How does a binder grip a surface made largely of nonpolar side chains and exposed backbone, with few charges to pair against? That is the problem at this site on a katanin p80 subunit C-terminal domain-containing protein from Brassicaceae, where helices and a short connecting loop face a 114-residue nanobody. All the structures and binding effects described here are computed, and none has been measured.

Target sequence: MEKMADNAVTADVLVIITERNEILTLDTCTSLLPILTGLIEIDMDQHLSVSLDLLLKLVRMYGSPIYSTLSAPASVGVDIQAKQMLRYSRCFVELEKAKACLPSLSRGGLVAKTVLELNLAFQEVS

Starting nanobody: QVQLVESGGGLVQAGGSLRLSCAASGSTISKYNVGWYRQAPGKQRELVAAILSNGDTAYADSVKGRFTLSRDNAKNTVYLQMNSLKPEDTAVYYCNVFKGGPYWGQGTQVTVSS

The predicted pose of the binder on its target:
Amino acid sequence: MEKMADNAVTADVLVIITERNEILTLDTCTSLLPILTGLIEIDMDQHLSVSLDLLLKLVRMYGSPIYSTLSAPASVGVDIQAKQMLRYSRCFVELEKAKACLPSLSRGGLVAKTVLELNLAFQEVS
Amino acid sequence: QVQLVESGGGLVQAGGSLRLSCAASGSTISKYNVGWYRQAPGKQRELVAAILSNGDTAYADSVKGRFTLSRDNAKNTVYLQMNSLKPEDTAVYYCNVFKGGPYWGQGTQVTVSS
């Protein structure tokens, strides 16, 4: 009961965040992804839709930058590249955890459609 | 499909050394970036060292000067030499290759006792 109340407040904040692109930075993405993973694992209707919608938005905004940064060949400024690789790797690890939660969802309707969009988005960012 | 097998983990006293191996099959890994990540219990998996396709290396500040990456292209293997080990280096170590997406090994446990 108390855990559900905390999650409801969190879900309301996620709706606001989803509507405001200026808040969605790489560092914010890294912080949000563990929260999204937790809400997806709870698998409640009111949290799941918001969490999947925000996850899809994050994948579309940051998926390609993350994967390209980690796969990029060496460039001028190896020290700067190393710092970016370390920073992006934190978001990458959290994104992979969220992706791993998707196959266990056994929902139909809108949730199933969003999961299909997520799977396609993950395929496209590589 | 790329398959990665880590080995070389074990129990070592603080100040000791270990050499981890990441043997790859299914692709020539010298064409891609290879990263070593570690995950301690209750902590986020973190990148500690990477060797880029051109052979250049990058290290997290926490391991610089203590850890050294190398690659043996004939064996399709990347090595992580870990010296001056500390208890906070205790973790499962994973190697990772990006070839159209990420591939992970199963991990090898490193335990550093005081």

Numbering runs sequentially along each chain, without an antibody scheme. Each variant is compared with the parent sequence, meaning the best design so far.

## N33K

With N33K in CDR1, predicted affinity is far lower. The asparagine hydrogen-bonds to the backbone of target L70, S71 and A72, where a helix gives way to the loop, while the lysine variant has no reliably modelled binding mode. Lysine is probably too long to reproduce the amide's close-range bonds.

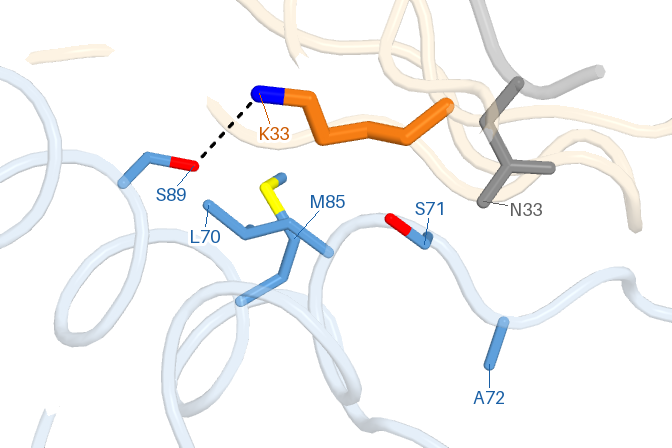
N33K near target L70, S71 and A72, with the old side chain gray, the new one orange and target residues blue. Only one of the repeated predictions is pictured each time, with dashes for its possible hydrogen bonds; some don't hold up in repeat predictions, and the text doesn't count them.

## S53G and P102T

Pairing S53G in CDR2 with P102T in CDR3 gives a much poorer predicted binder. In the parent sequence, the serine grazes target P73 and the proline rests against target Y67 and F92. The variant's placement is uncertain. Both changes could loosen their loops, but their effects cannot be separated.

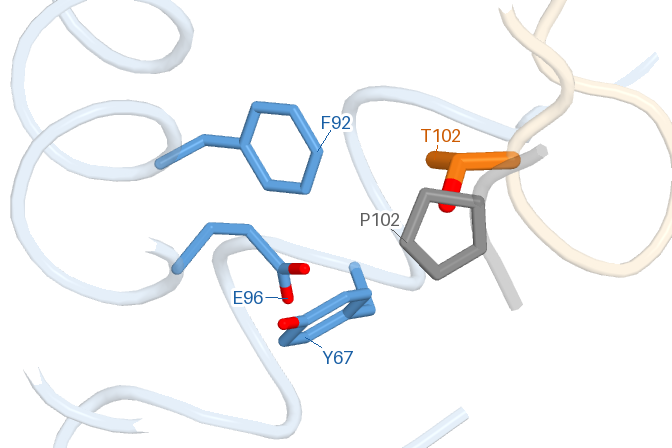
P102T beside target Y67, F92 and E96.

## S53A and F98G

The variant carrying S53A and F98G scores far below the parent sequence. Binder F98, in CDR3, lies against target Y67, L70, S71 and F92, a largely hydrophobic patch. Glycine has no side chain to cover it, which plausibly explains why no convincing complex emerges, though S53A may contribute.

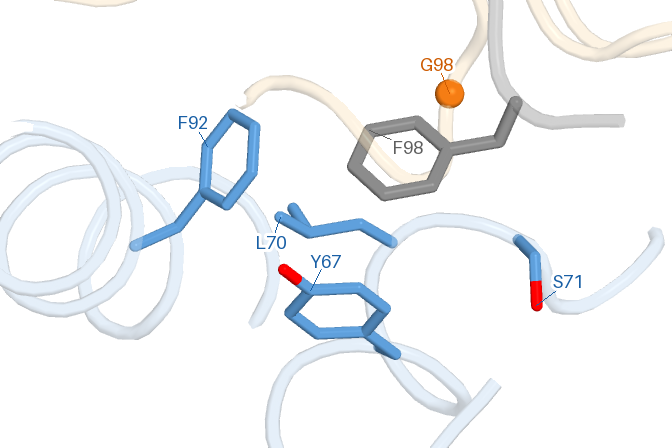
F98G laid onto the parent's pose, with target Y67, L70, S71 and F92.

## N54Y

N54Y in CDR2 lowers predicted affinity sharply. The asparagine sits against A74 in the target's loop, whereas the tyrosine variant cannot be placed with confidence. There may be too little room here for an aromatic ring.

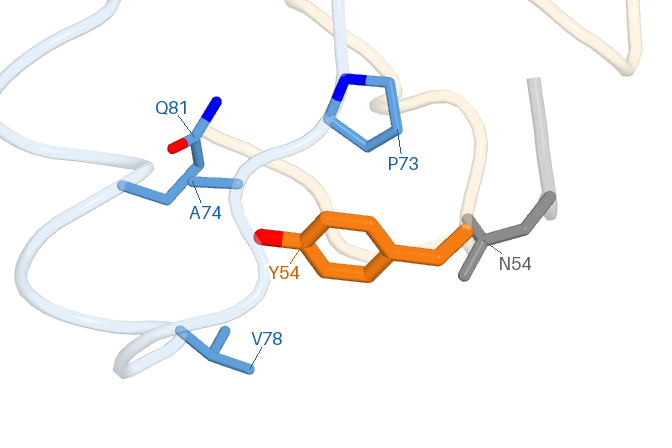
N54Y near target P73, A74, V78 and Q81.

## F98R and G101Y

Together, F98R and G101Y in CDR3 make a far poorer predicted binder. Arginine brings a charge to the position facing target Y67 and F92, and tyrosine replaces a glycine that just reaches target S126. The new contacts are unresolved, but the cost of burying that charge is one likely factor.

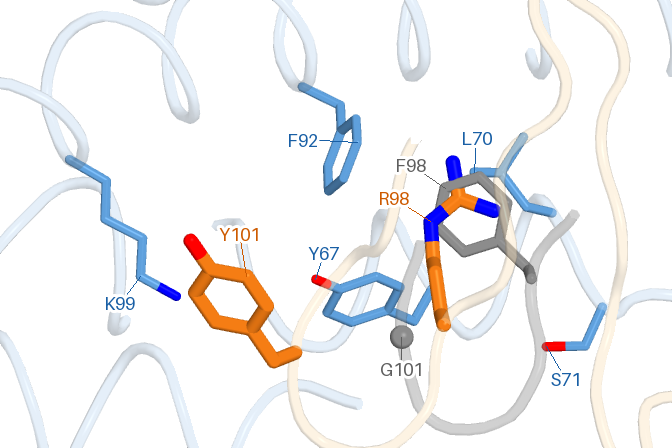
F98R and G101Y with target Y67, L70, S71, F92 and K99.

## G100I

G100I scores far below the parent sequence. This CDR3 glycine makes a backbone hydrogen bond to the target's last residue, S126, and the variant yields no dependable pose. Branched isoleucine may disfavor the backbone shape that the bond requires.

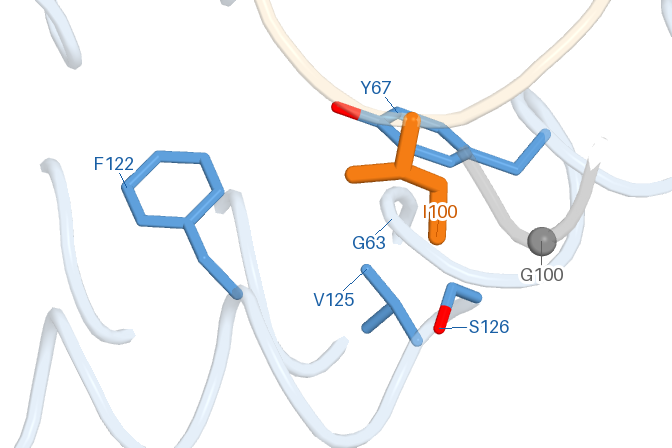
G100I laid onto the parent's pose, near target Y67, F122, V125 and S126.

## G101L

G101L leaves predicted affinity about the same. Leucine packs against target S126, which glycine only brushes, but the added contact brings no evident gain. The position seems to tolerate bulk, and the starting design remains the parent sequence.

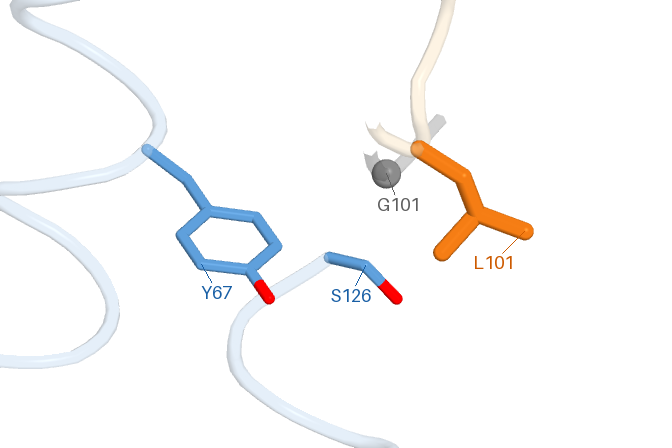
G101L with target Y67 and S126.

## S53P and F98H

With S53P and F98H, predicted affinity is much lower, and the binding geometry becomes uncertain. Histidine keeps a ring where phenylalanine met target Y67 and F92, but it is smaller and more polar. Proline may also distort CDR2 near target P73, so either change could be responsible.

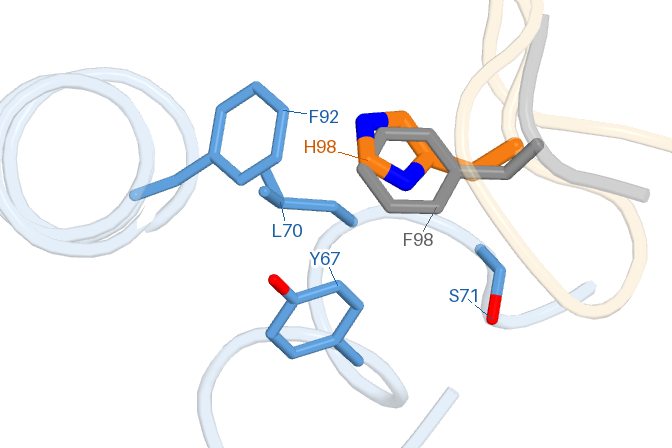
F98H among target Y67, L70, S71 and F92.

## D56A and Y59L

Combining D56A and Y59L in CDR2 gives a better predicted binder. The aspartate lay against target A74, while the alanine meets target V78. Binder position 59 only skims target L86 before and after, and framework L47 loses its contact with target M85. Removing a charge from nonpolar surroundings may be the benefit, although neither change is tested alone. Both are carried into the new parent sequence.

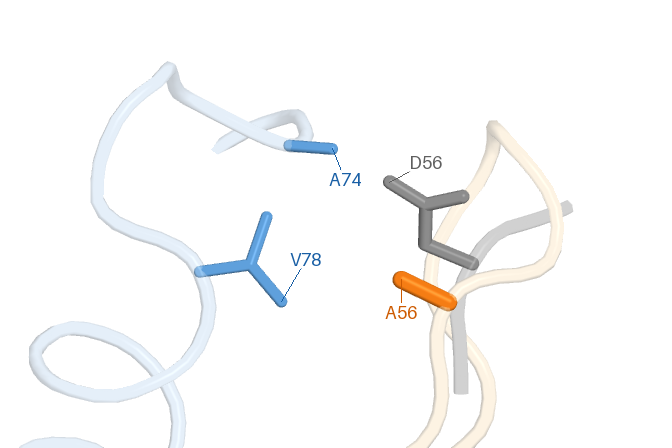
D56A beside target A74 and V78.

## A50G and N54G

A50G with N54G scores far below the new parent sequence. Binder position 50 stays marginally in touch with target M85, while position 54 nearly loses target A74. Neighbors rearrange too: binder L52 leaves target A74 and M85 for Q81, and binder L47 and A58 pick up target M85 and L86, respectively. Two extra glycines may leave CDR2 too flexible to hold its original packing.

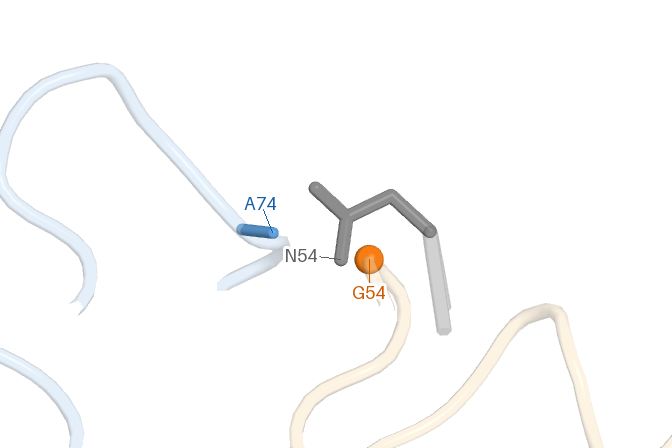
N54G next to target A74.

## S53F

Predicted affinity is far lower with S53F. The serine only brushes target P73 and A74, whereas phenylalanine settles against P73. Binder L47 regains target M85, but binder N54 loses its packing against target A74. The ring may nudge CDR2 out of position, though these contacts hardly explain so large a drop.

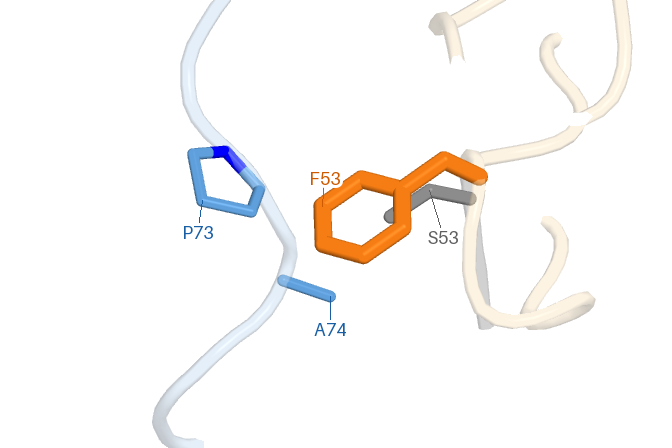
S53F beside target P73 and A74.

## A56I and F98T

A56I plus F98T produces a much poorer predicted binder, with no trustworthy pose. Isoleucine adds bulk where alanine met target V78, and threonine is probably too small to span target Y67 and F92 as phenylalanine does. Their shares of the loss are unknown.

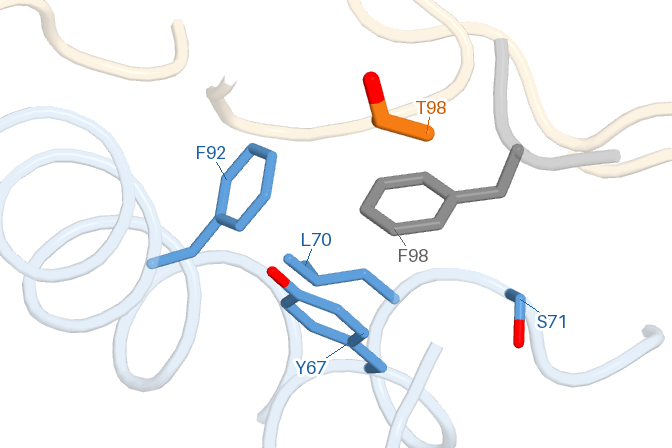
F98T laid onto the parent's pose, with target Y67, L70, S71 and F92.

## L52Y

With L52Y in CDR2, predicted affinity is higher. Tyrosine keeps the leucine's contacts with target A74 and M85 and adds P73 and Q81. Meanwhile binder L47 recovers target M85, and binder N54 eases away from target A74. The broad ring appears to bridge the target's loop and adjoining helix, and aromatic faces generally pair well with proline and methionine. Y52 joins A56 and L59 in the parent sequence.

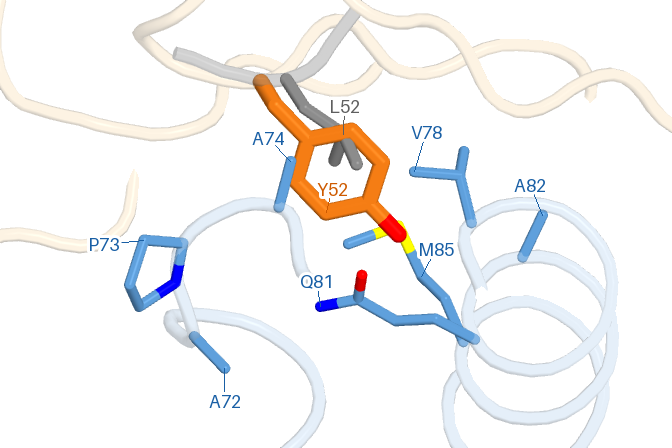
L52Y among target P73, A74, Q81 and M85.

## Y52F and F98L

The combination of Y52F and F98L scores far below the parent sequence and lacks a well-defined complex. One change removes the hydroxyl from the ring lying against target P73 and Q81, and the other removes the ring facing target Y67 and F92. Hydrophobicity alone seems insufficient in at least one of these places.

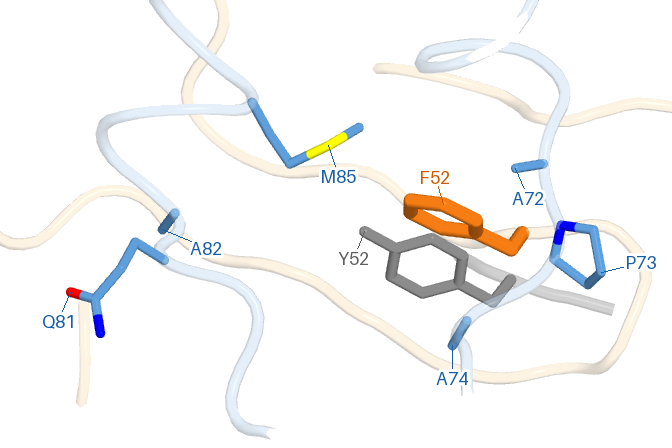
Y52F with target P73, A74, Q81 and M85.

## L59M

L59M scores about level with the parent sequence. Like leucine, methionine makes only glancing contact with target L86, consistent with a peripheral position. Leucine is retained.

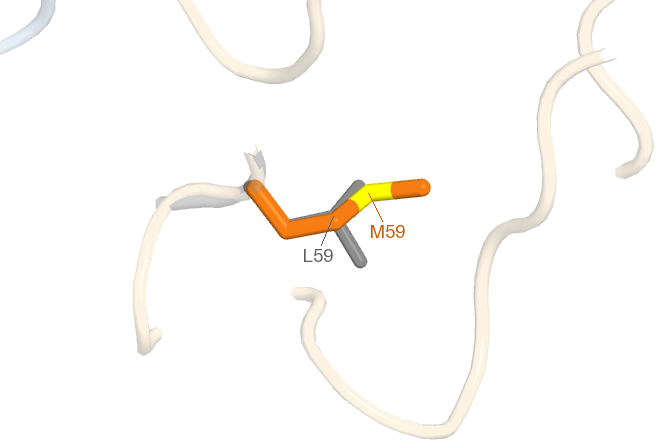
L59M, with no target residue near enough to be drawn.

## N33Y and Y52I

N33Y together with Y52I lowers predicted affinity greatly, and no credible pose results. The variant gives up both the amide that bonds to the backbone of target L70 and A72 and the ring that reaches from target P73 to M85. Either loss could account for the outcome.

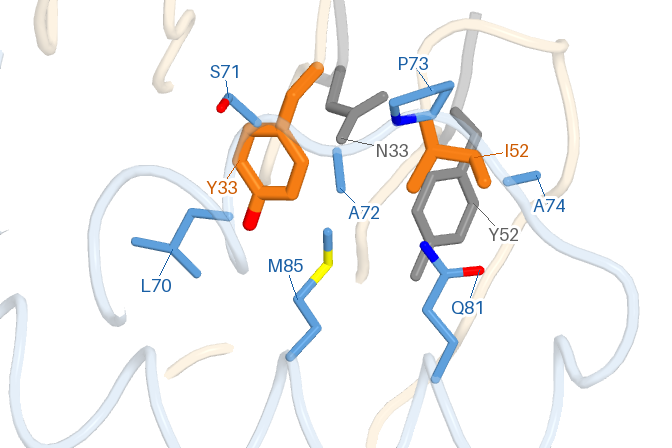
N33Y and Y52I laid onto the parent's pose, near target L70, A72, P73, Q81 and M85.

## N54W

N54W makes a far poorer predicted binder. The asparagine now touches target A74 only lightly, yet with tryptophan the nanobody cannot be positioned reliably. As with tyrosine here, the ring may crowd the target's loop, or CDR2 may need asparagine to shape its turn.

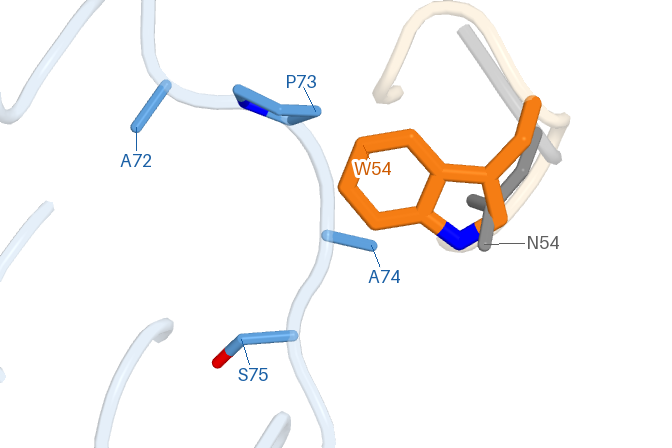
N54W laid onto the parent's pose, beside target A72, P73, A74 and S75.

## What this target wants

The best design carries L52Y, D56A and Y59L, and it scores above the starting nanobody with a confidently modelled interface.

Final sequence: QVQLVESGGGLVQAGGSLRLSCAASGSTISKYNVGWYRQAPGKQRELVAAIYSNGATALADSVKGRFTLSRDNAKNTVYLQMNSLKPEDTAVYYCNVFKGGPYWGQGTQVTVSS

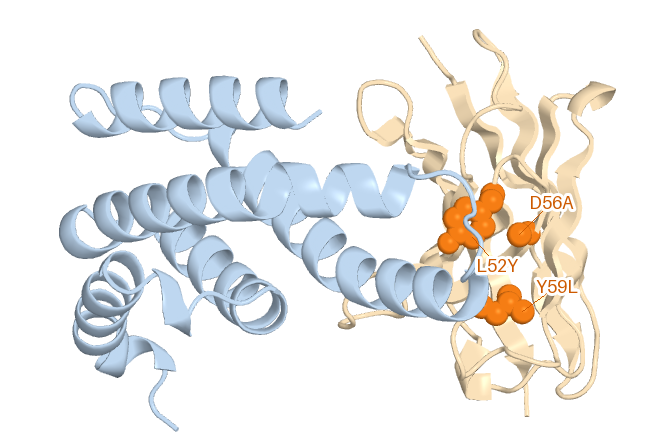
The final complex, with the target pale blue, the binder pale orange and the side chains changed by L52Y, D56A and Y59L as orange spheres.

The predictions favor two aromatic anchors and a short polar one. Binder F98 covers target Y67, L70, S71 and F92, binder Y52 spans target P73, A74, Q81 and M85, and the amide of binder N33 bonds to the target's backbone. The case for F98 is indirect: every variant replacing it scores far lower, but each also carries a second change.

Much of the remaining interface comes from framework residues, which are never varied. Binder Y37 and W104 join CDR3's P102 around target F92, binder L47 covers target M85, L86 and S89, and binder R45 leans on target V93. Binder Q44 hydrogen-bonds to target E94 and the backbone of target R90.

Elsewhere on the binder, the predictions favor serine at 53, asparagine at 54, glycine at 100, and alanine at 56 paired with leucine or methionine at 59. They argue against lysine at 33, large rings at 53 or 54, and glycines at 50 and 54 together. Added bulk is predicted to pay at 52, where it extends existing packing across both loop and helix.